# Side-chain swaps in an antibody Fv against a peptidoglycan binding-like domain

The starting design is an antibody Fv modelled against a peptidoglycan binding-like domain-containing protein from Rhizobiaceae. All structures and outcomes here are computed, with each design judged at its predicted interface, and none is measured.

Target sequence: MDSSTYRERAGVLDGPDTRTAYLQRLLTRGRYAIGPIDGIVGKKTRAGIRAFQLASSLDQTGEFDAPTVARLRSIFEAKAAA

Starting design: VH: EVQLQQSGPELVKPGASVKISCKASGYTFTEYDINWMKQSPEKSLEWIGEIWPDDGDITDNQKFKAKATLTVDKSSSTAYMQLKSLTSEDSAVYYCARNAGDYWGQGTSVTVSS VL: DIVLTQSPASLAVSLGQRATISCRASESLSPGQLYTSQWYQQKPGQPPKVLIYALSYRESGVPARFSGSGSGTDFSLNIHPVEEDDIAMYFCQQLTLKSVTFGGGTKLEIK

Heavy- and light-chain residues carry the prefixes H: and L:, and unprefixed residues belong to the target. Numbering runs sequentially along each chain.

The heavy chain faces a basic helix and the loop that follows it. H:Glu31 forms a salt bridge with Arg25, H:Asp54 and H:Asp55 with Arg29, and H:Glu50 with Arg31. H:Trp52 lies against Thr28 and Arg29, and H:Tyr32 against Pro36 and Ile37. The light chain covers a second helix from Lys44 to Leu54, while its CDR-L3 reaches Gly30, Arg31 and Phe76.

Each variant is built on and compared with the reference, the best design so far.

## 1. H:Asn99Glu/L:Tyr35Gly/L:Tyr57Asn

This variant is predicted to bind the target worse than the reference. H:Asn99 in CDR-H3 only grazes Thr28, whereas L:Tyr35 covers Ala51 and Leu54 and L:Tyr57 covers Ala47. The variant has no reliable pose, so its contacts are unknown. Removing both rings from a nonpolar helix face is a plausible cost, though the new glutamate may also contribute.

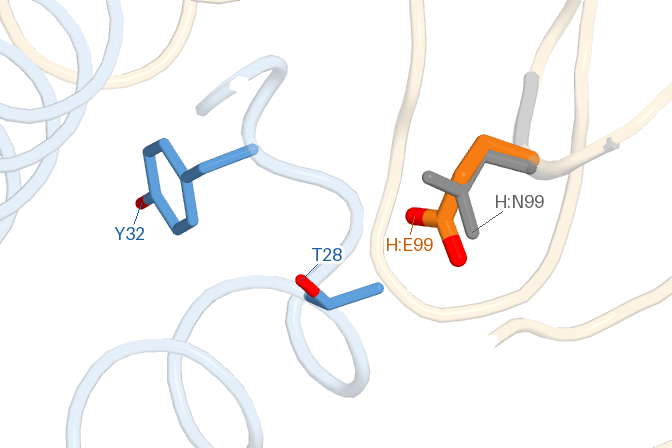
H:Asn99Glu near Thr28 and Tyr32, overlaid on the reference pose, with the old side chain gray, the new one orange and target residues blue. In every panel, a dashed line is a polar contact in that particular model; the text counts only contacts that most of the models share.

## 2. L:Gly32Ala/L:Leu97Lys

Following these swaps, predicted binding is reduced. In the reference, L:Gly32 of CDR-L1 skims Ala51, Leu54 and Ala55, and L:Leu97 of CDR-L3 rests on Gly30 and Phe76. The variant cannot be placed with confidence. Lysine may be a poor fit for a greasy contact beside the positive Arg31, but its effect is not isolated.

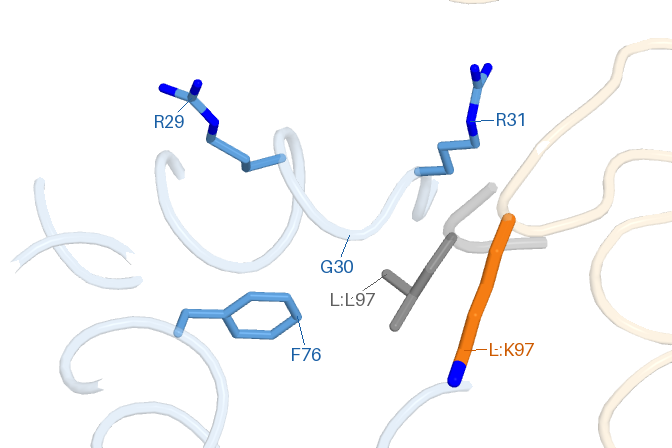
L:Leu97Lys with Arg29, Gly30, Arg31 and Phe76.

## 3. L:Thr96Trp/L:Ser99Gln

With these swaps, the reference is expected to remain the better binder. Both sit in CDR-L3, where L:Thr96 makes a backbone hydrogen bond to Arg31 and L:Ser99 brushes the same residue. No dependable pose emerges. A backbone bond needs no particular side chain, so the larger residues may instead disturb the loop's shape.

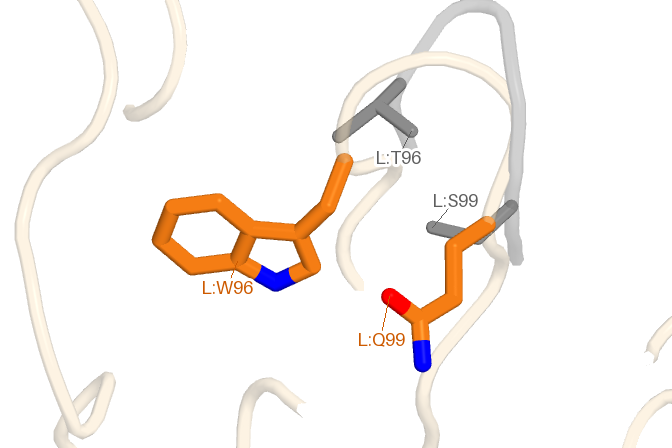
L:Thr96Trp/L:Ser99Gln overlaid on the reference pose, with no target residue near enough to draw.

## 4. H:Glu31Ala/L:Gly32Asn/L:Leu97Ile

This variant probably binds about as well as the reference, by prediction, and is not carried forward. Alanine at H:31 in CDR-H1 gives up the Arg25 salt bridge and only grazes Ile37. L:Asn32 gains a hydrogen bond to Tyr32, while L:Ile97 keeps the Phe76 contact and makes a backbone hydrogen bond to Arg31. Either gains and losses cancel, or the salt bridge contributes little.

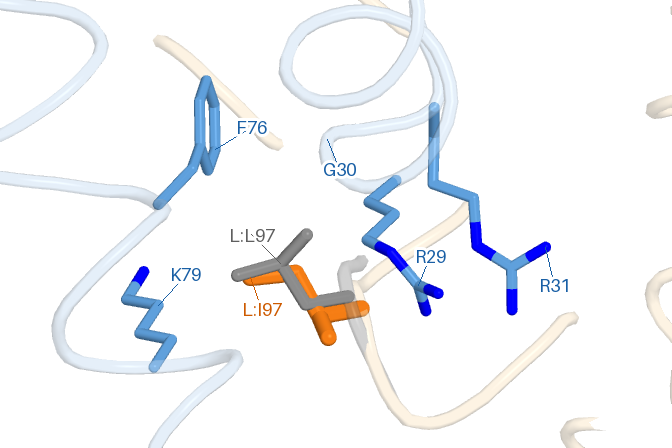
L:Leu97Ile with Arg29, Gly30, Arg31, Phe76 and Lys79, the reference overlaid on the new pose.

## 5. H:Tyr32Val/H:Asp102Gln/L:Pro31Tyr

Modelled binding falls after these swaps. H:Tyr32 in CDR-H1 lies on Pro36 and Ile37 and hydrogen-bonds to the Ile37 backbone. L:Pro31 in CDR-L1 meets Leu54, and H:Asp102 in CDR-H3 has no persistent target contact. The variant's placement is uncertain. Valine lacks tyrosine's reach and hydroxyl, and losing proline could loosen CDR-L1, so either might account for the decline.

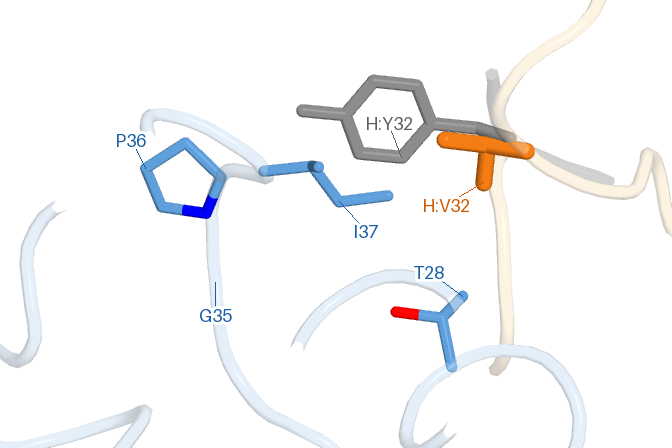
H:Tyr32Val near Thr28, Gly35, Pro36 and Ile37, overlaid on the reference pose.

## 6. H:Asp55Gln/H:Asn99His

With this pair, the reference is predicted to be outperformed, and the variant replaces it. Where asparagine only skimmed Thr28, H:His99 fits against Thr28 and Arg31 and hydrogen-bonds to the backbone of Tyr32. H:Gln55 in CDR-H2 loses the aspartate's salt bridge with Arg29 and makes no lasting contact. Nearby, H:Glu50 settles against Arg31 and H:Ala100 against Ala33, while H:Tyr32 loses its packing on Pro36 and L:Leu95 its packing on Arg31.

The contacts point to histidine, whose ring can fill space and hydrogen-bond at once, although neither swap is tested alone.

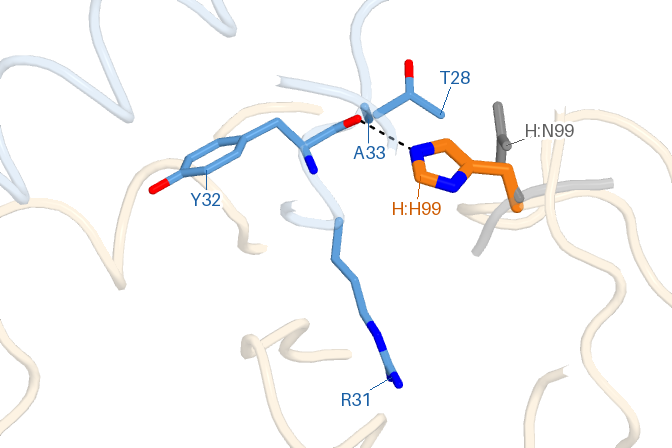
H:Asn99His with Thr28, Arg31, Tyr32 and Ala33.

## 7. L:Tyr35Lys

The L:Tyr35Lys variant is predicted to bind about equally, and tyrosine stays. Lysine lies across Ala51 and Leu54 as the ring does, presumably using its hydrocarbon stem. This CDR-L1 position appears not to require an aromatic residue. Glycine, tried in variant 1, could offer no such cover.

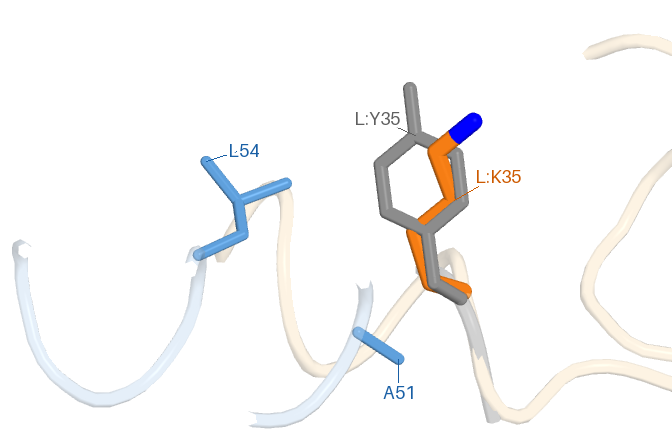
L:Tyr35Lys with Ala51 and Leu54.

## 8. H:Thr59Ile/L:Tyr53Ile

Following these swaps, computed binding is greatly reduced. H:Thr59 in CDR-H2 has only a marginal contact with Arg31, while the framework residue L:Tyr53 lies against Lys44. The variant finds no trustworthy pose. A tyrosine ring offers lysine a flat, electron-rich surface that isoleucine lacks, which may explain the loss, though the heavy-chain swap cannot be excluded.

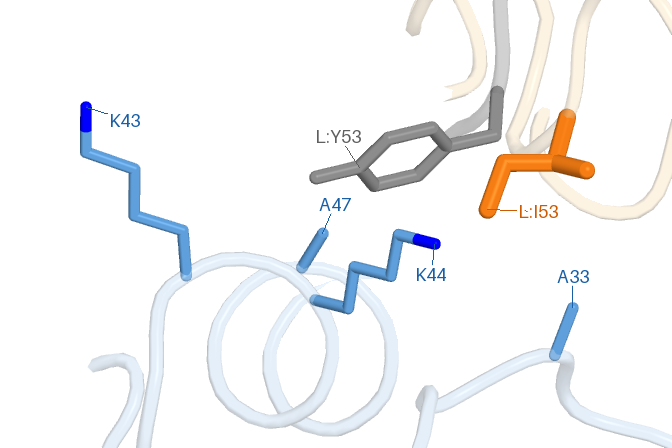
L:Tyr53Ile with Ala33, Lys43, Lys44 and Ala47.

## 9. H:Trp52His/L:Gln38Val/L:Thr96Trp

Against this variant, the reference is expected to stay the stronger binder. The Fv adopts a different pose, in which H:His52 of CDR-H2 meets Arg25 instead of the tryptophan's partners, Thr28 and Arg29. Position L:38 in CDR-L1 moves from grazing Ala33 to resting on Arg31, and L:96 from brushing Arg31 to brushing Ile75. These contacts reflect the overall shift and do not reveal which swap causes it.

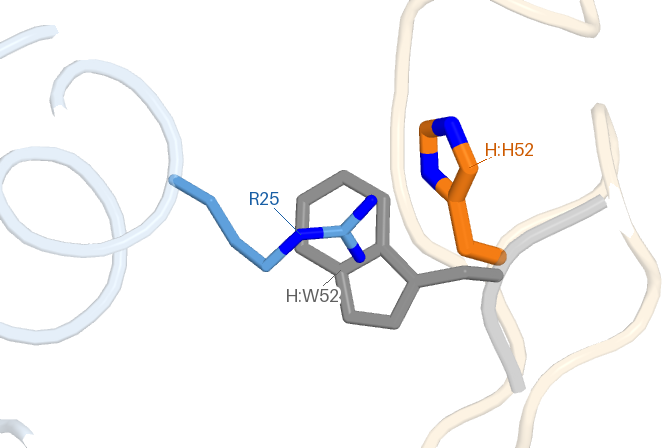
H:Trp52His with Arg25, the reference overlaid on the new pose.

## 10. H:Trp52Glu

The H:Trp52Glu variant is predicted to bind far worse. Tryptophan spreads over Thr28 and Arg29, and with glutamate the complex no longer takes a well-defined pose. An acid might seem to suit the arginine, but H:Asp54 and H:Asp57 already pair with it. This isolated swap suggests that the position needs the indole's broad surface more than another charge, which also fits the histidine variant.

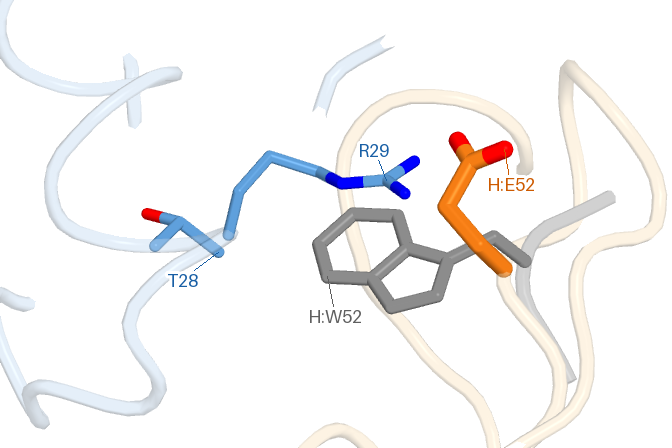
H:Trp52Glu near Thr28 and Arg29, overlaid on the reference pose.

## 11. H:Asp57Glu

After this swap, predicted binding is essentially unaltered, and aspartate is kept. H:Asp57 in CDR-H2 forms a salt bridge with Arg29, whereas the longer glutamate holds no consistent contact. That bridge seems dispensable, perhaps because H:Asp54 can also serve the arginine.

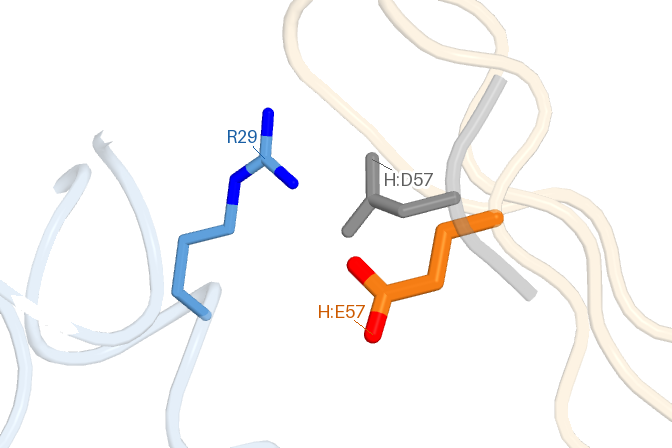
H:Asp57Glu with Arg29.

## 12. H:Tyr32Ser/H:Trp52Phe/L:Gly32Ser

With these swaps, the reference is expected to be the better binder by a wide margin. The variant's pose is unresolved. Serine is probably too short to reproduce the packing and hydrogen bond of H:Tyr32 at Ile37, and phenylalanine offers Thr28 and Arg29 less surface than H:Trp52. L:Gly32 has only glancing contacts to lose. Shrinking both aromatics is the likely cause, but their shares are unknown.

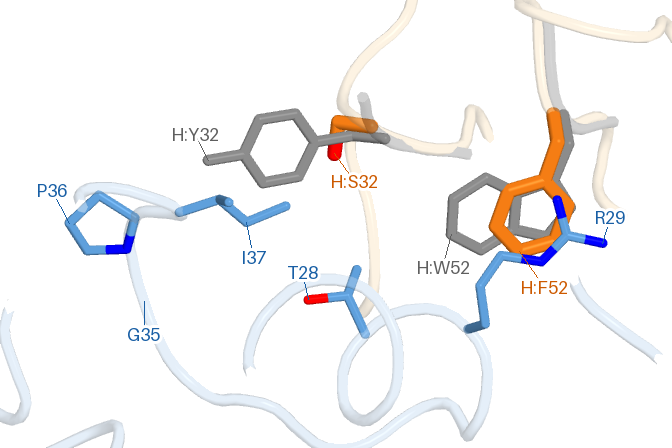
H:Trp52Phe/H:Tyr32Ser near Thr28, Arg29, Gly35, Pro36 and Ile37, overlaid on the reference pose.

## 13. H:Glu31Trp

The H:Glu31Trp variant is predicted to bind better and becomes the reference. In the preceding reference, the glutamate no longer bridges to Arg25 and only skims Thr28 and Ile37. Tryptophan rests on both Arg25 and Ile37. Its indole plausibly suits this mixed patch because it can lie along an arginine while covering an aliphatic side chain, which alanine in variant 4 is too small to do.

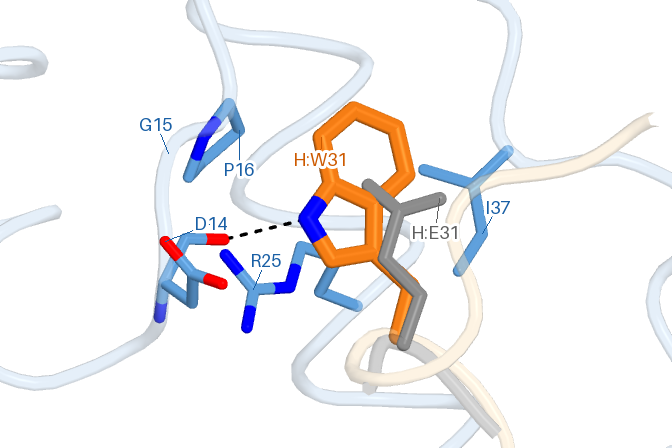
H:Glu31Trp with Asp14, Gly15, Pro16, Arg25 and Ile37.

## 14. H:Arg98Trp/L:Glu59Trp

Following these swaps, modelled binding drops sharply. H:Trp98 lies on Gly35 and Pro36, where arginine only brushed Pro36, and H:Tyr32 gains contact with Thr28. In CDR-L2, L:Trp59 still meets Lys44 but lacks the glutamate's salt bridge. The added packing does not explain the result. The lost charge pair may matter, as may the arginine itself, which commonly supports the base of CDR-H3.

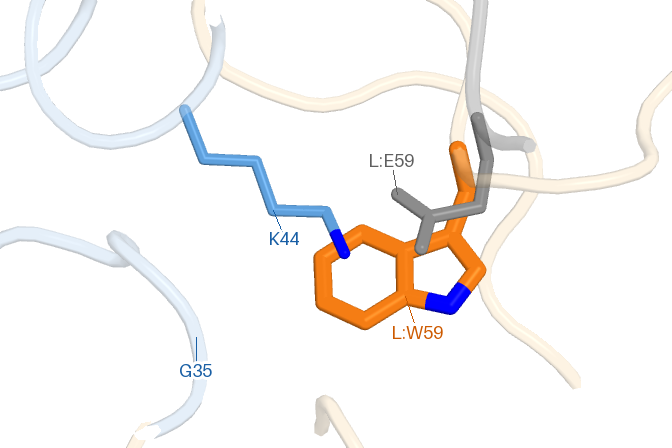
L:Glu59Trp with Gly35 and Lys44.

## 15. H:Glu50Trp/H:Ala100Ser/L:Leu95Asp

With these swaps, the reference is predicted to be surpassed, and the variant takes its place. H:Trp50 in CDR-H2 trades the glutamate's salt bridge for packing against Arg31. L:Asp95 in CDR-L3 both presses against that arginine and forms a salt bridge with it, where leucine hardly reached it. H:Ser100 keeps alanine's contact with Ala33.

H:Asp33 also gains a salt bridge to Arg31, H:Trp52 extends onto it, and H:Trp31 reaches Leu13, while L:Thr96 loses its backbone hydrogen bond. Arg31 is now surrounded by rings and acids, a plausible match for its flat, charged head, though no single swap can be credited.

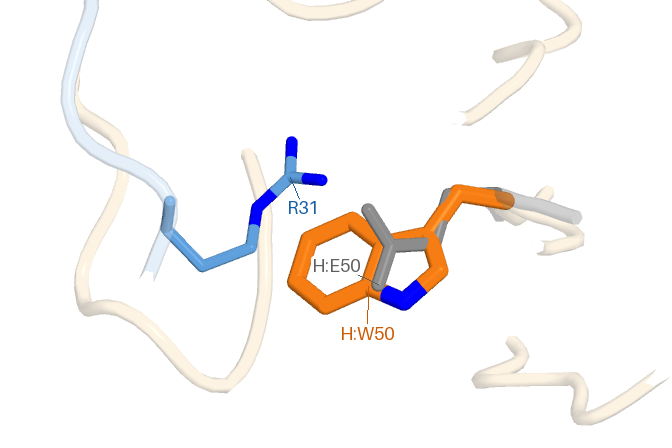
H:Glu50Trp with Arg31.

## 16. H:Trp31Asp/H:Trp50Glu/L:Asp95Leu

This variant is predicted to bind much worse, so the reference stands. H:Asp31 bridges to Arg25 and touches Ile37 but loses Leu13. H:Glu50 restores its salt bridge with Arg31, while L:Leu95 gives up the aspartate's bridge and packing. H:Trp52 and L:Leu97 also lose their packing on Arg31, although L:Leu97 regains Gly30 and L:Thr96 recovers its hydrogen bond. The new charge pairs apparently cannot replace the broader coverage, and retaining H:Ser100 does not rescue the design.

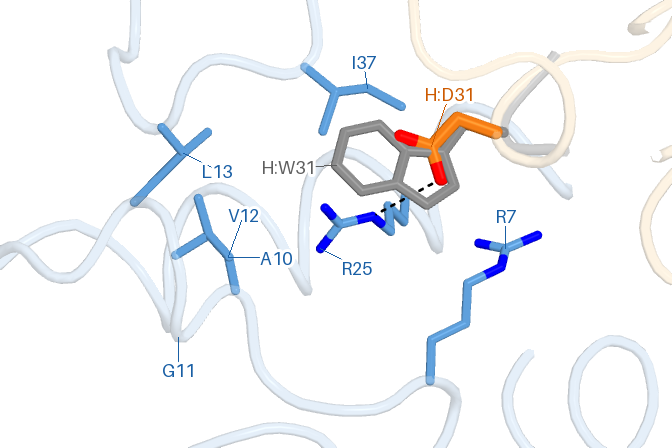
H:Trp31Asp with Arg7, Ala10, Gly11, Val12, Leu13, Arg25 and Ile37.

## The resulting design and what the target favors

The best design is variant 15, which carries H:Glu31Trp/H:Glu50Trp/H:Asp55Gln/H:Asn99His/H:Ala100Ser/L:Leu95Asp. It is predicted to bind far better than the starting design, and its interface is modelled with confidence.

Final design: VH: EVQLQQSGPELVKPGASVKISCKASGYTFTWYDINWMKQSPEKSLEWIGWIWPDQGDITDNQKFKAKATLTVDKSSSTAYMQLKSLTSEDSAVYYCARHSGDYWGQGTSVTVSS VL: DIVLTQSPASLAVSLGQRATISCRASESLSPGQLYTSQWYQQKPGQPPKVLIYALSYRESGVPARFSGSGSGTDFSLNIHPVEEDDIAMYFCQQDTLKSVTFGGGTKLEIK

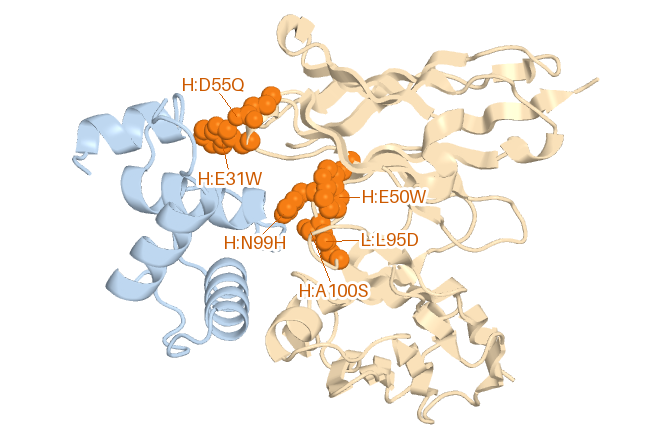
The final complex, with the target pale blue, the binder pale orange and side chains that differ from the start as orange spheres.

The predictions favor broad rings against the target's arginines, with acids alongside. Arg31 is the hub, held by H:Trp50, H:Trp52, H:His99 and L:Leu97 and paired with H:Asp33 and L:Asp95. The clearest evidence, from single swaps, supports tryptophan at H:52 over Thr28 and Arg29 and at H:31 over Arg25 and Ile37. H:His99 and H:Tyr32 add hydrogen bonds to the backbone of the target loop.

On the second helix, the predictions favor keeping L:Tyr53 and L:Glu59 at Lys44, though the evidence comes from combined swaps. Ala47, Ala51 and Leu54 appear to want nonpolar cover, which at L:35 either tyrosine or lysine can supply. The salt bridges from H:55 and H:57 to Arg29 look expendable.

The predictions argue against shrinking the interface aromatics or exchanging them for acids simply because the target surface is basic. Bulk is not a general remedy either, since the variants with tryptophan at L:96, or at H:98 and L:59, are all predicted to bind worse.